# Reviewing a helical minibinder against a bacterial N-acetyltransferase

The starting design is a 69-residue minibinder that rests two of its helices against a bacterial N-acetyltransferase. All structures and binding effects described here are computed, and none has been measured.

Target sequence: MIETLLIRPEREFDFDKIRSVVKTAFAGAEHTDGDEHNLVDRLRCTNEYIPELSFIAEVNGNIVGYAMFSRINIGITKAIALAPLAVLPDFQGYGIGRALIEAGHKKAAESDYYCSVVLGSPEYYSKSGYLPASPFGIIPPFDVPPRFYMVFPFKPELPHGTVRYSQAFDG

Starting binder sequence: MKSLFEIFLEFVRKNGFSLETYEELKEIAKKEIEESNSEEAKKFLKILEEIYEFFKEYYGDDDFYYKIQ

Backbone model:
Amino acid sequence: MIETLLIRPEREFDFDKIRSVVKTAFAGAEHTDGDEHNLVDRLRCTNEYIPELSFIAEVNGNIVGYAMFSRINIGITKAIALAPLAVLPDFQGYGIGRALIEAGHKKAAESDYYCSVVLGSPEYYSKSGYLPASPFGIIPPFDVPPRFYMVFPFKPELPHGTVRYSQAFDG
Amino acid sequence: MKSLFEIFLEFVRKNGFSLETYEELKEIAKKEIEESNSEEAKKFLKILEEIYEFFKEYYGDDDFYYKIQ
Repeated sequence: MIETLLIRPEREFDFDKIRSVVKTAFAGAEHTDGDEHNLVDRLRCTNEYIPELSFIAEVNGNIVGYAMFSRINIGITKAIALAPLAVLPDFQGYGIGRALIEAGHKKAAESDYYCSVVLGSPEYYSKSGYLPASPFGIIPPFDVPPRFYMVFPFKPELPHGTVRYSQAFDG
Repeated sequence: MKSLFEIFLEFVRKNGFSLETYEELKEIAKKEIEESNSEEAKKFLKILEEIYEFFKEYYGDDDFYYKIQ
């Protein structure tokens, strides 16, 4: 099934298909407001958009997954946030989401970002090396149980404080 | 020379957080504290213990050892 997996940065001609993939992947998902495909479109119109950290996954030439990392700040420190991470239901369980994270983190480590944050299941994200954020004093700007807010460090000296997201996250 | 924090992060990036990694780095940090009273080793040990307690509390002892490896 996944012998021809390709991970690459998104291109403008991908955008309509990406929107469909994200919308489909989050249909019926837990802990969603169904707005993730709109968030992607909004983020692309902001200074927080990082085209080289926005990746598609293709299987046999078809887009089946998507990950977007966007700029955030923790105090004066530059970091990135993973949102969304989407894989079509029929393609889940094959490691595609982890491959998207790995590609994004490998590229991000070439830059001056201190860490990557994510809101999501620790059972899933810990397998990609994410750690609980609260022990590091990294706090989301929204009310969620601490176990769902996680950090992947790129540098040993992590910032602390409340994360500031793009206004695109406000809806 | 790599710090305890750098060593820990290299392990986690490659393998995720594991009980084996926790116990190994805990003992190294305790030894460094005993030998040199290192403030950096004390800070590291505190964060390491908080991460361990998070995973233990979230998964439970039995689930933690089976799910995180």

On binder helix 1, Phe5 meets target Phe136, Phe8 meets Leu131, and Glu6 and Leu9 lie against Pro156. Leu9 also touches Pro153, while Arg13 hydrogen-bonds to that proline's backbone and rests on Phe152.

On binder helix 3, Ile47, Glu50 and Ile51 together cover target Leu131, Pro132, Pro135 and Phe136. Further along, binder Phe54, Phe55 and Tyr58 spread over target Pro122, Ser126, Pro132 and Arg147, and binder Tyr59 hydrogen-bonds to the backbone of Pro122 and Glu123.

Every mutation is in the binder, and each variant is built on the running best, initially this design.

## Ile47Lys, Phe55Tyr and Tyr58Asn

With Ile47Lys, Phe55Tyr and Tyr58Asn together, predicted binding holds steady. Lys47 keeps isoleucine's contact with target Phe136 and adds a hydrogen bond to the Pro135 backbone. Tyr55 stays on target Pro132 but leaves Ser126, and Asn58 retains Arg147 but leaves Pro122. The pose shifts, so gains and losses may be cancelling. The starting design remains the running best.

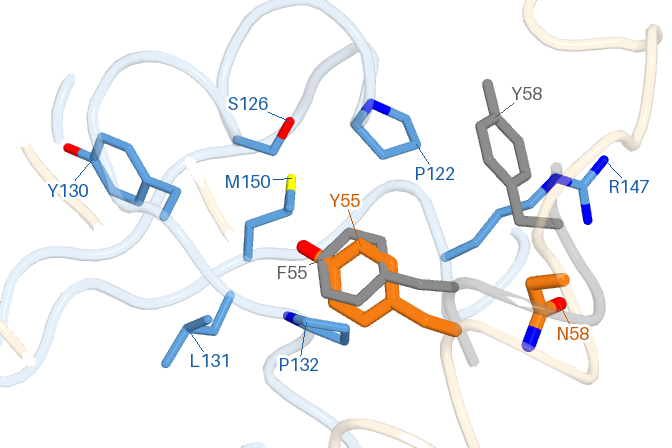
Phe55Tyr and Tyr58Asn near target Pro122, Ser126, Pro132 and Arg147, with old side chains in gray, new ones in orange and target residues in blue. These views use one predicted model apiece and draw its polar contacts as dashes; the text goes by what most predictions agree on, which may be fewer bonds.

## Val12Ile

For the Val12Ile variant, we'd expect stronger binding than the running best's. Valine in helix 1 only grazes target Gly129 and Leu131, and isoleucine has no lasting target contact, so the contacts don't explain the gain. Isoleucine's extra carbon may improve packing within the binder. Val12Ile is carried forward.

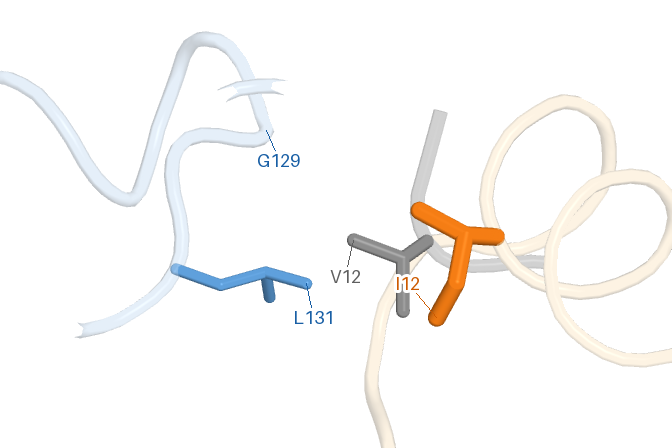
Val12Ile beside target Gly129 and Leu131.

## Phe5Leu

Phe5Leu is predicted to destabilize binding. In the running best, Phe5 of helix 1 now lies against target Pro156. Leucine keeps that contact, although binder Ile51 loses target Pro132. Aromatic rings stack well against proline, and leucine may be a less complete substitute. Phe5 stays.

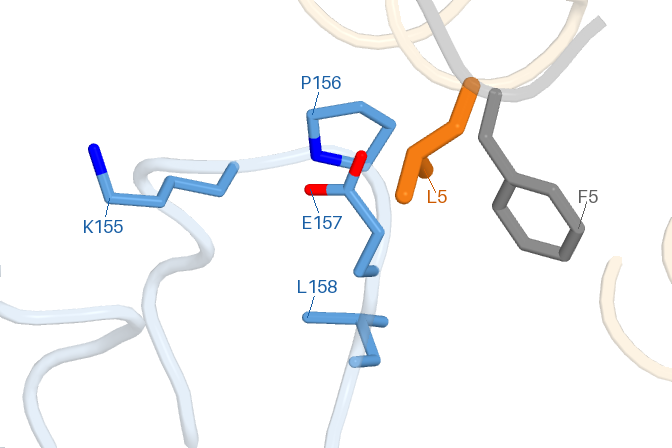
Phe5Leu near target Lys155, Pro156, Glu157 and Leu158.

## Leu9Gln

With the running best as the baseline, Leu9Gln sharply lowers predicted affinity. Leucine sits in helix 1 against target Pro153, Lys155 and Pro156, whereas the glutamine variant has no reliable placement on the target. A polar amide probably pays to shed water here without finding a partner among the proline rings. Leu9 stays.

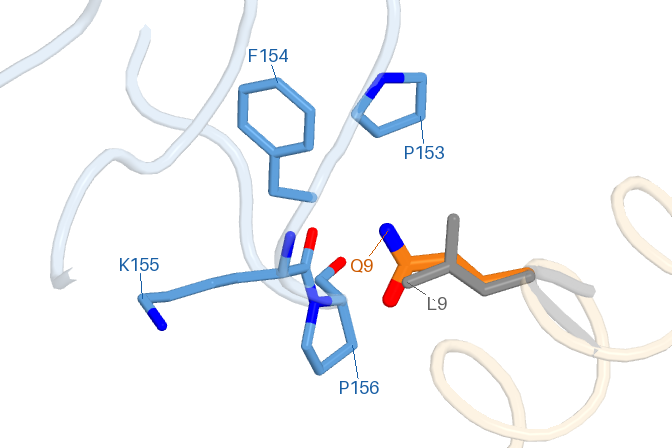
Leu9Gln laid onto the earlier design's pose, near target Pro153, Phe154, Lys155 and Pro156.

## Phe55Trp

With Phe55Trp, modelled binding deteriorates greatly. Phenylalanine in helix 3 fits against target Ser126, Leu131 and Pro132, but tryptophan only brushes Ser126. The binder shifts, and its Glu6 and Tyr58 lose target Pro156 and Glu123 as other contacts form. The double ring appears too bulky for this spot, and the mutation is dropped.

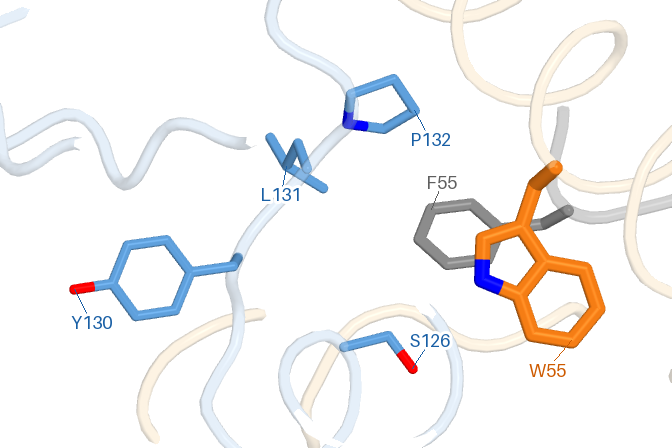
Phe55Trp among target Ser126, Tyr130, Leu131 and Pro132.

## Ile47Ala

We'd expect Ile47Ala to bind far more weakly than the running best. Isoleucine in helix 3 leans on target Phe136, and with alanine no dependable pose emerges. Lysine kept this contact in the earlier combined variant, which suggests the position needs enough hydrocarbon to reach the ring. Ile47 is retained.

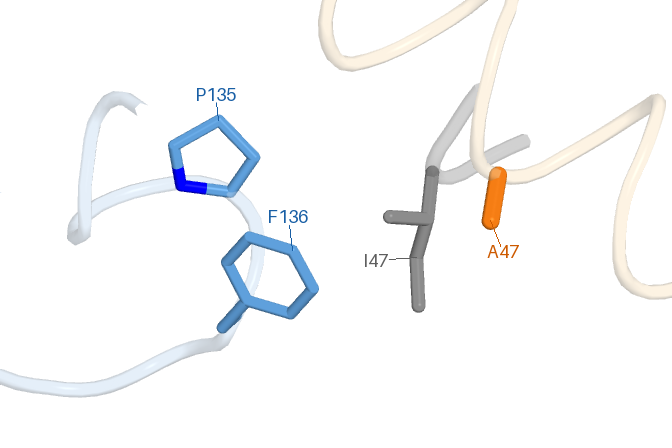
Ile47Ala next to target Pro135 and Phe136.

## Phe55Pro

The prediction for Phe55Pro is strongly destabilizing for binding. The ring that covers target Ser126, Leu131 and Pro132 is gone, and the variant cannot be placed with confidence. Proline also lacks the backbone NH that a helix uses for hydrogen bonding, so it probably disturbs helix 3 as well. The running best is unchanged.

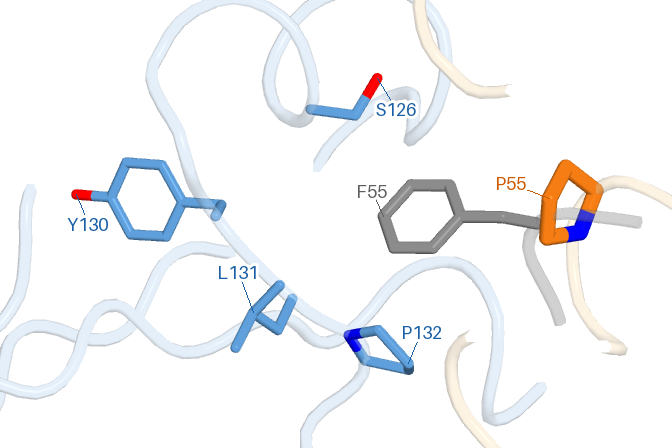
Phe55Pro laid onto the earlier design's pose, near target Ser126, Tyr130, Leu131 and Pro132.

## Phe55Leu

Relative to the running best, Phe55Leu lowers predicted affinity. Leucine keeps only a faint touch on target Leu131, the pose moves, and binder Ile51 loses target Pro132. Leucine is hydrophobic and suits a helix, so shape is the likelier problem. Tyrosine, the closest match to phenylalanine, is the only replacement seen in a tolerated variant, albeit with other mutations. Phe55 stays.

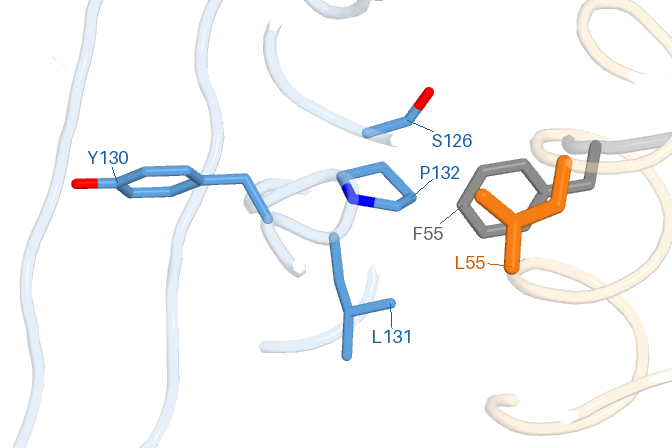
Phe55Leu among target Ser126, Tyr130, Leu131 and Pro132.

## Gln69Phe

With Gln69Phe, predicted binding deteriorates. The binder's terminal glutamine makes only glancing contact with target Arg98, while phenylalanine settles against target Leu39, Phe142 and Phe169. Those are chemically suitable partners, but the pose changes too, and reaching them may compromise the main interface. The mutation is not kept.

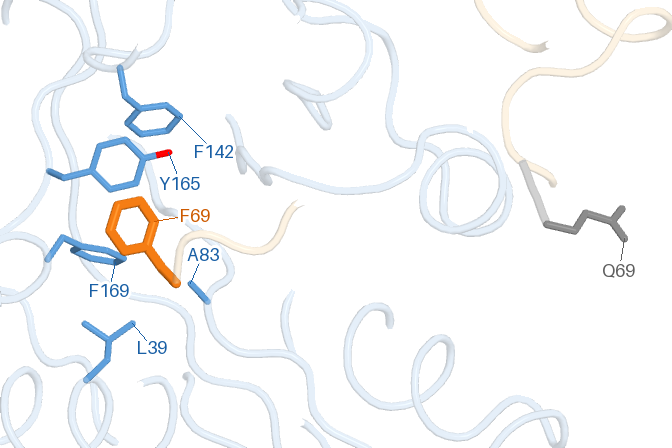
Gln69Phe near target Leu39, Phe142 and Phe169, with the old binder laid onto the new pose.

## Glu6Trp

The Glu6Trp variant is expected to bind more weakly than the running best. Both side chains reach from helix 1 to target Pro156, while in the variant binder Tyr58 loses target Glu123. The larger ring gains no new partner, though the contacts leave the cause of the decline unclear. Glu6 stays.

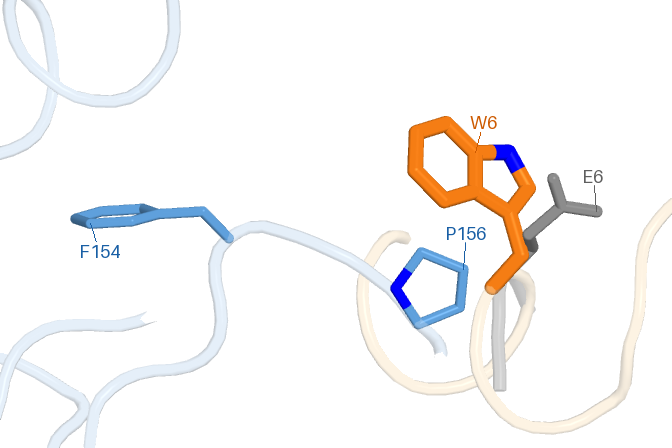
Glu6Trp beside target Phe154 and Pro156.

## Ser3Asp, Tyr59Asp and Ile68Val

Together, Ser3Asp, Tyr59Asp and Ile68Val are computed to destabilize binding severely. Tyr59 in helix 3 hydrogen-bonds to target Ser126, and the loop residues Ser3 and Ile68 lightly touch target Pro156 and Lys127, respectively. None of the replacements holds a target contact, and the pose shifts. Losing the tyrosine is a plausible cause, especially with an acid placed near target Glu123, but its effect is not isolated. All three are dropped.

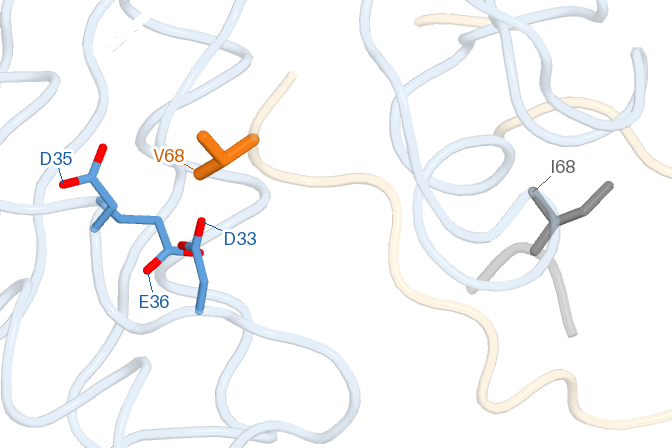
Ile68Val near target Asp33, Asp35 and Glu36, with the old binder laid onto the new pose.

## Phe5Val

Against the running best, Phe5Val greatly lowers modelled affinity. Valine loses phenylalanine's contact with target Pro156 and finds no other. Leucine kept that contact at a smaller cost, which suggests that reach and surface area matter here. Valine's weak preference for helices may add to the loss. Phe5 is retained.

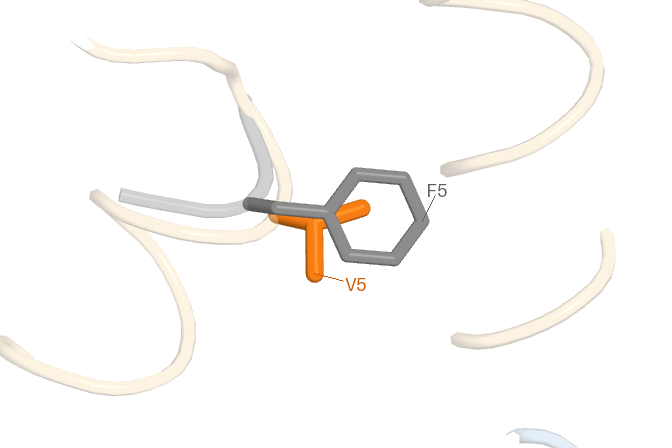
Phe5Val with the old binder laid onto the new pose and no target residue close enough to be drawn.

## Glu6Asp

With Glu6Asp, computed binding deteriorates. Aspartate has the same charge but is one carbon shorter, and it no longer holds the contact with target Pro156. Since tryptophan keeps that contact and also fares worse, reach alone seems insufficient. Glutamate may offer a useful balance of length, polarity and helix preference, and it stays.

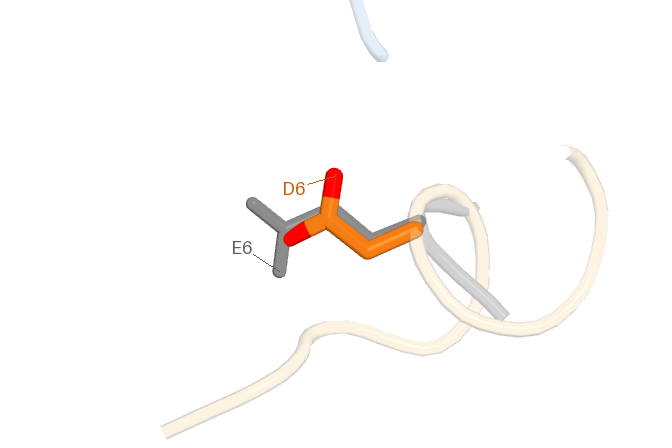
Glu6Asp with the old binder laid onto the new pose and no target residue close enough to be drawn.

## Lys43Arg

For Lys43Arg, we'd expect stronger binding than the running best's. Lysine in helix 3 has no stable target partner, whereas arginine forms a salt bridge with target Glu157. Binder Phe5 also gains Glu157, and binder Tyr66 gains target Ser126. The charge is unchanged, so the benefit probably comes from arginine's longer reach and broad guanidinium group, which pairs well with a carboxylate. Lys43Arg is carried forward.

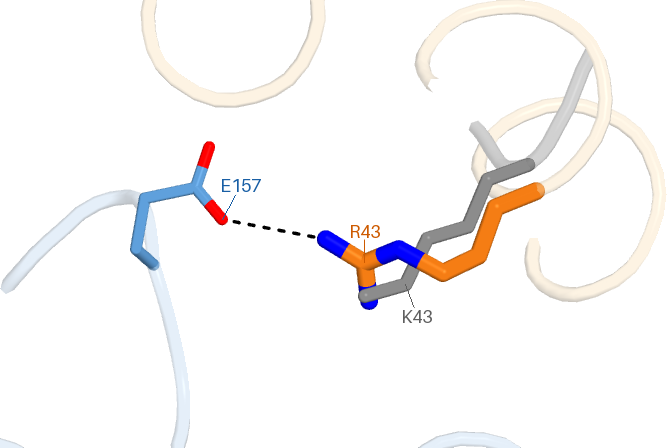
Lys43Arg and target Glu157.

## Arg13Thr, Glu23Lys and Tyr58Glu

The combination of Arg13Thr, Glu23Lys and Tyr58Glu is predicted to stabilize binding. In helix 3, position 58 trades tyrosine's packing against target Pro122 and Glu123 for a salt bridge with Arg147. Thr13 gives up arginine's hydrogen bond to the target Pro153 backbone, while binder Ile12 gains contact with that proline and Tyr66 leaves target Ser126. Position 23 in helix 2 has no steady target contact either way.

The salt bridge is an attractive explanation, but no variant separates these mutations. All three are carried forward.

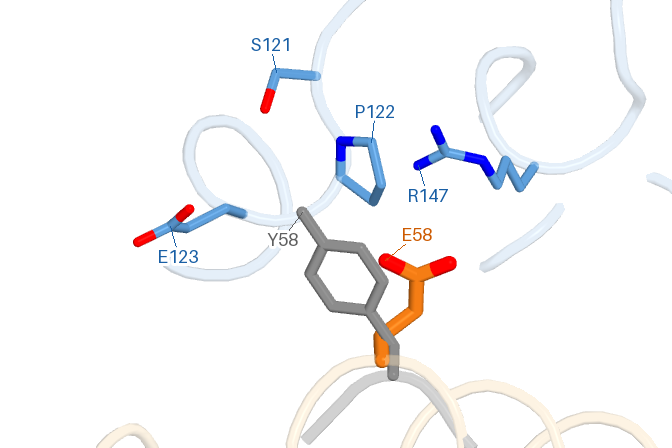
Tyr58Glu near target Pro122, Glu123 and Arg147.

## Glu6Gln, Phe17Gln and Phe54His

From this new baseline, Glu6Gln, Phe17Gln and Phe54His together cut predicted affinity sharply. Gln6 stays on target Pro156, and loop residue 17 exchanges a faint touch on Leu131 for hydrogen bonds to the backbone of Ser126 and Tyr130. His54 in helix 3 keeps target Pro132 and Arg147 and gains Pro146, but loses Pro122 and Met150.

The pose shifts, taking binder Leu9 off target Lys155 and Pro156, and Ile12 off Pro153. The new hydrogen bonds apparently fail to repay the lost nonpolar packing, though no single mutation can be blamed. None is kept.

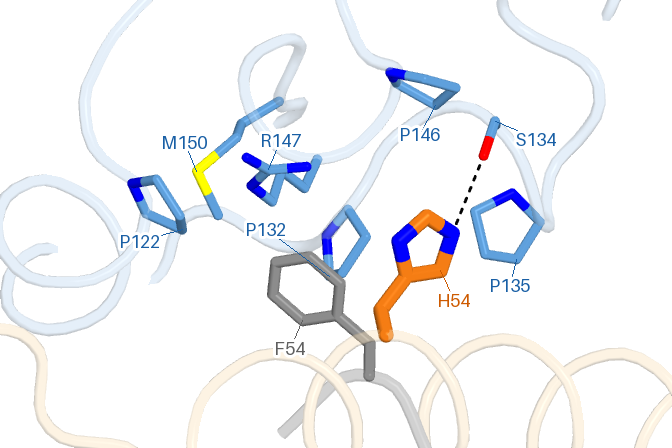
Phe54His among target Pro122, Pro132, Pro146, Arg147 and Met150.

## Leu25Phe

With Leu25Phe, predicted binding deteriorates severely. Leucine in helix 2 makes no lasting target contact, yet the variant yields no trustworthy pose. Interface contacts cannot explain this, and the larger ring may instead disturb the packing between the binder's helices. Leu25 stays.

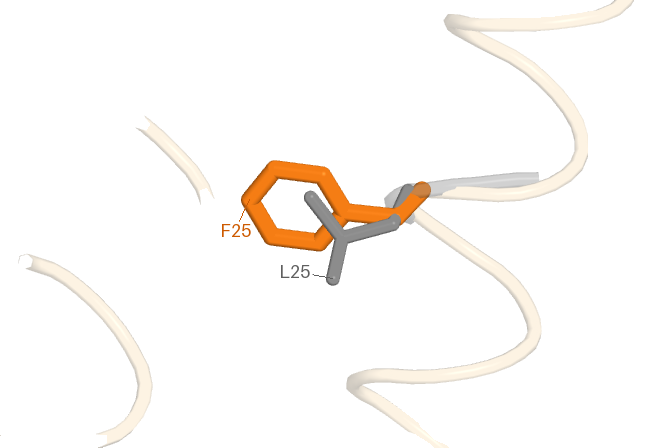
Leu25Phe laid onto the earlier design's pose, with no target residue close enough to be drawn.

## Lys67Asn, Ile68Leu and Gln69Asn

For Lys67Asn, Ile68Leu and Gln69Asn together, we'd expect much weaker binding than the running best's. The original residues, at the end of helix 4 and in the tail, hold no target contact, and among the replacements only Asn69 skims target Lys127. Nevertheless the pose shifts, and binder Glu6, Phe8 and Leu9 lose target Pro156, Phe136 and Lys155, respectively. The effect appears indirect, and the mutations are dropped.

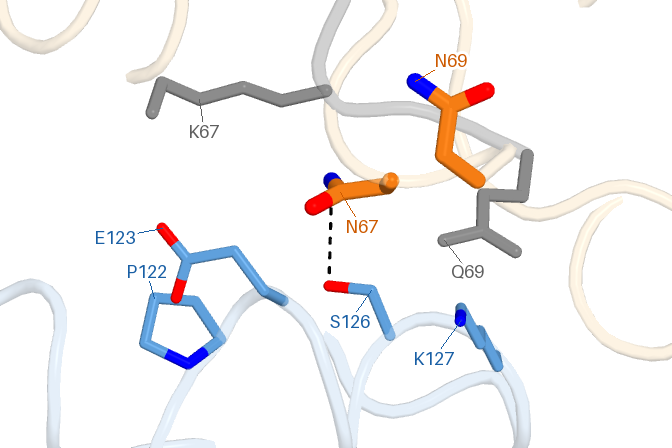
Lys67Asn and Gln69Asn near target Pro122, Glu123, Ser126 and Lys127, with the old binder laid onto the new pose.

## The resulting design

The best design overall carries Val12Ile, Arg13Thr, Glu23Lys, Lys43Arg and Tyr58Glu. It is predicted to bind far better than the starting design, with a confidently modelled interface.

Final binder sequence: MKSLFEIFLEFITKNGFSLETYKELKEIAKKEIEESNSEEAKRFLKILEEIYEFFKEEYGDDDFYYKIQ

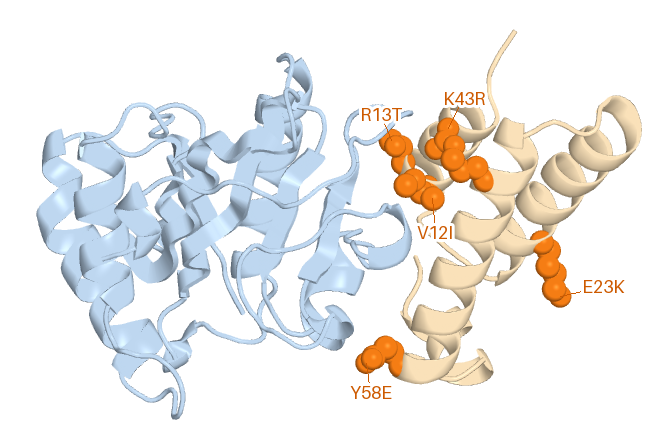
The whole final complex, with the target in pale blue, the binder in pale orange and side chains that differ from the start as orange spheres.

## What this target wants from a binder

The predictions favor close nonpolar packing over the target's proline-rich surface. On binder helix 1, that means an aromatic ring at position 5 against target Pro156, and leucine at 9 against Pro153, Lys155 and Pro156. Glutamate fares best at 6, and Phe8 and Ile12 extend the packing. On helix 3, position 47 needs a side chain that reaches target Phe136, and position 55 favors a phenylalanine-sized ring against Ser126, Leu131 and Pro132. Binder Ile51, Phe54 and Tyr59 complete this face, although none is tested alone.

Around that packing, the predictions favor complementary charges: arginine at binder position 43 for target Glu157 and, less certainly, glutamate at 58 for target Arg147. Binder Glu40 remains close to the like-charged Glu157, and changing it is untested.

The predictions argue against shrinking positions 5, 47 or 55, putting a polar amide at 9, or placing tryptophan or proline at 55. Added bulk at 6, 25 or 69 is also disfavored. Even changes away from the interface, in helix 2 or the tail, can unsettle the modelled pose, so a new contact is worth pursuing only if the packing of helices 1 and 3 survives.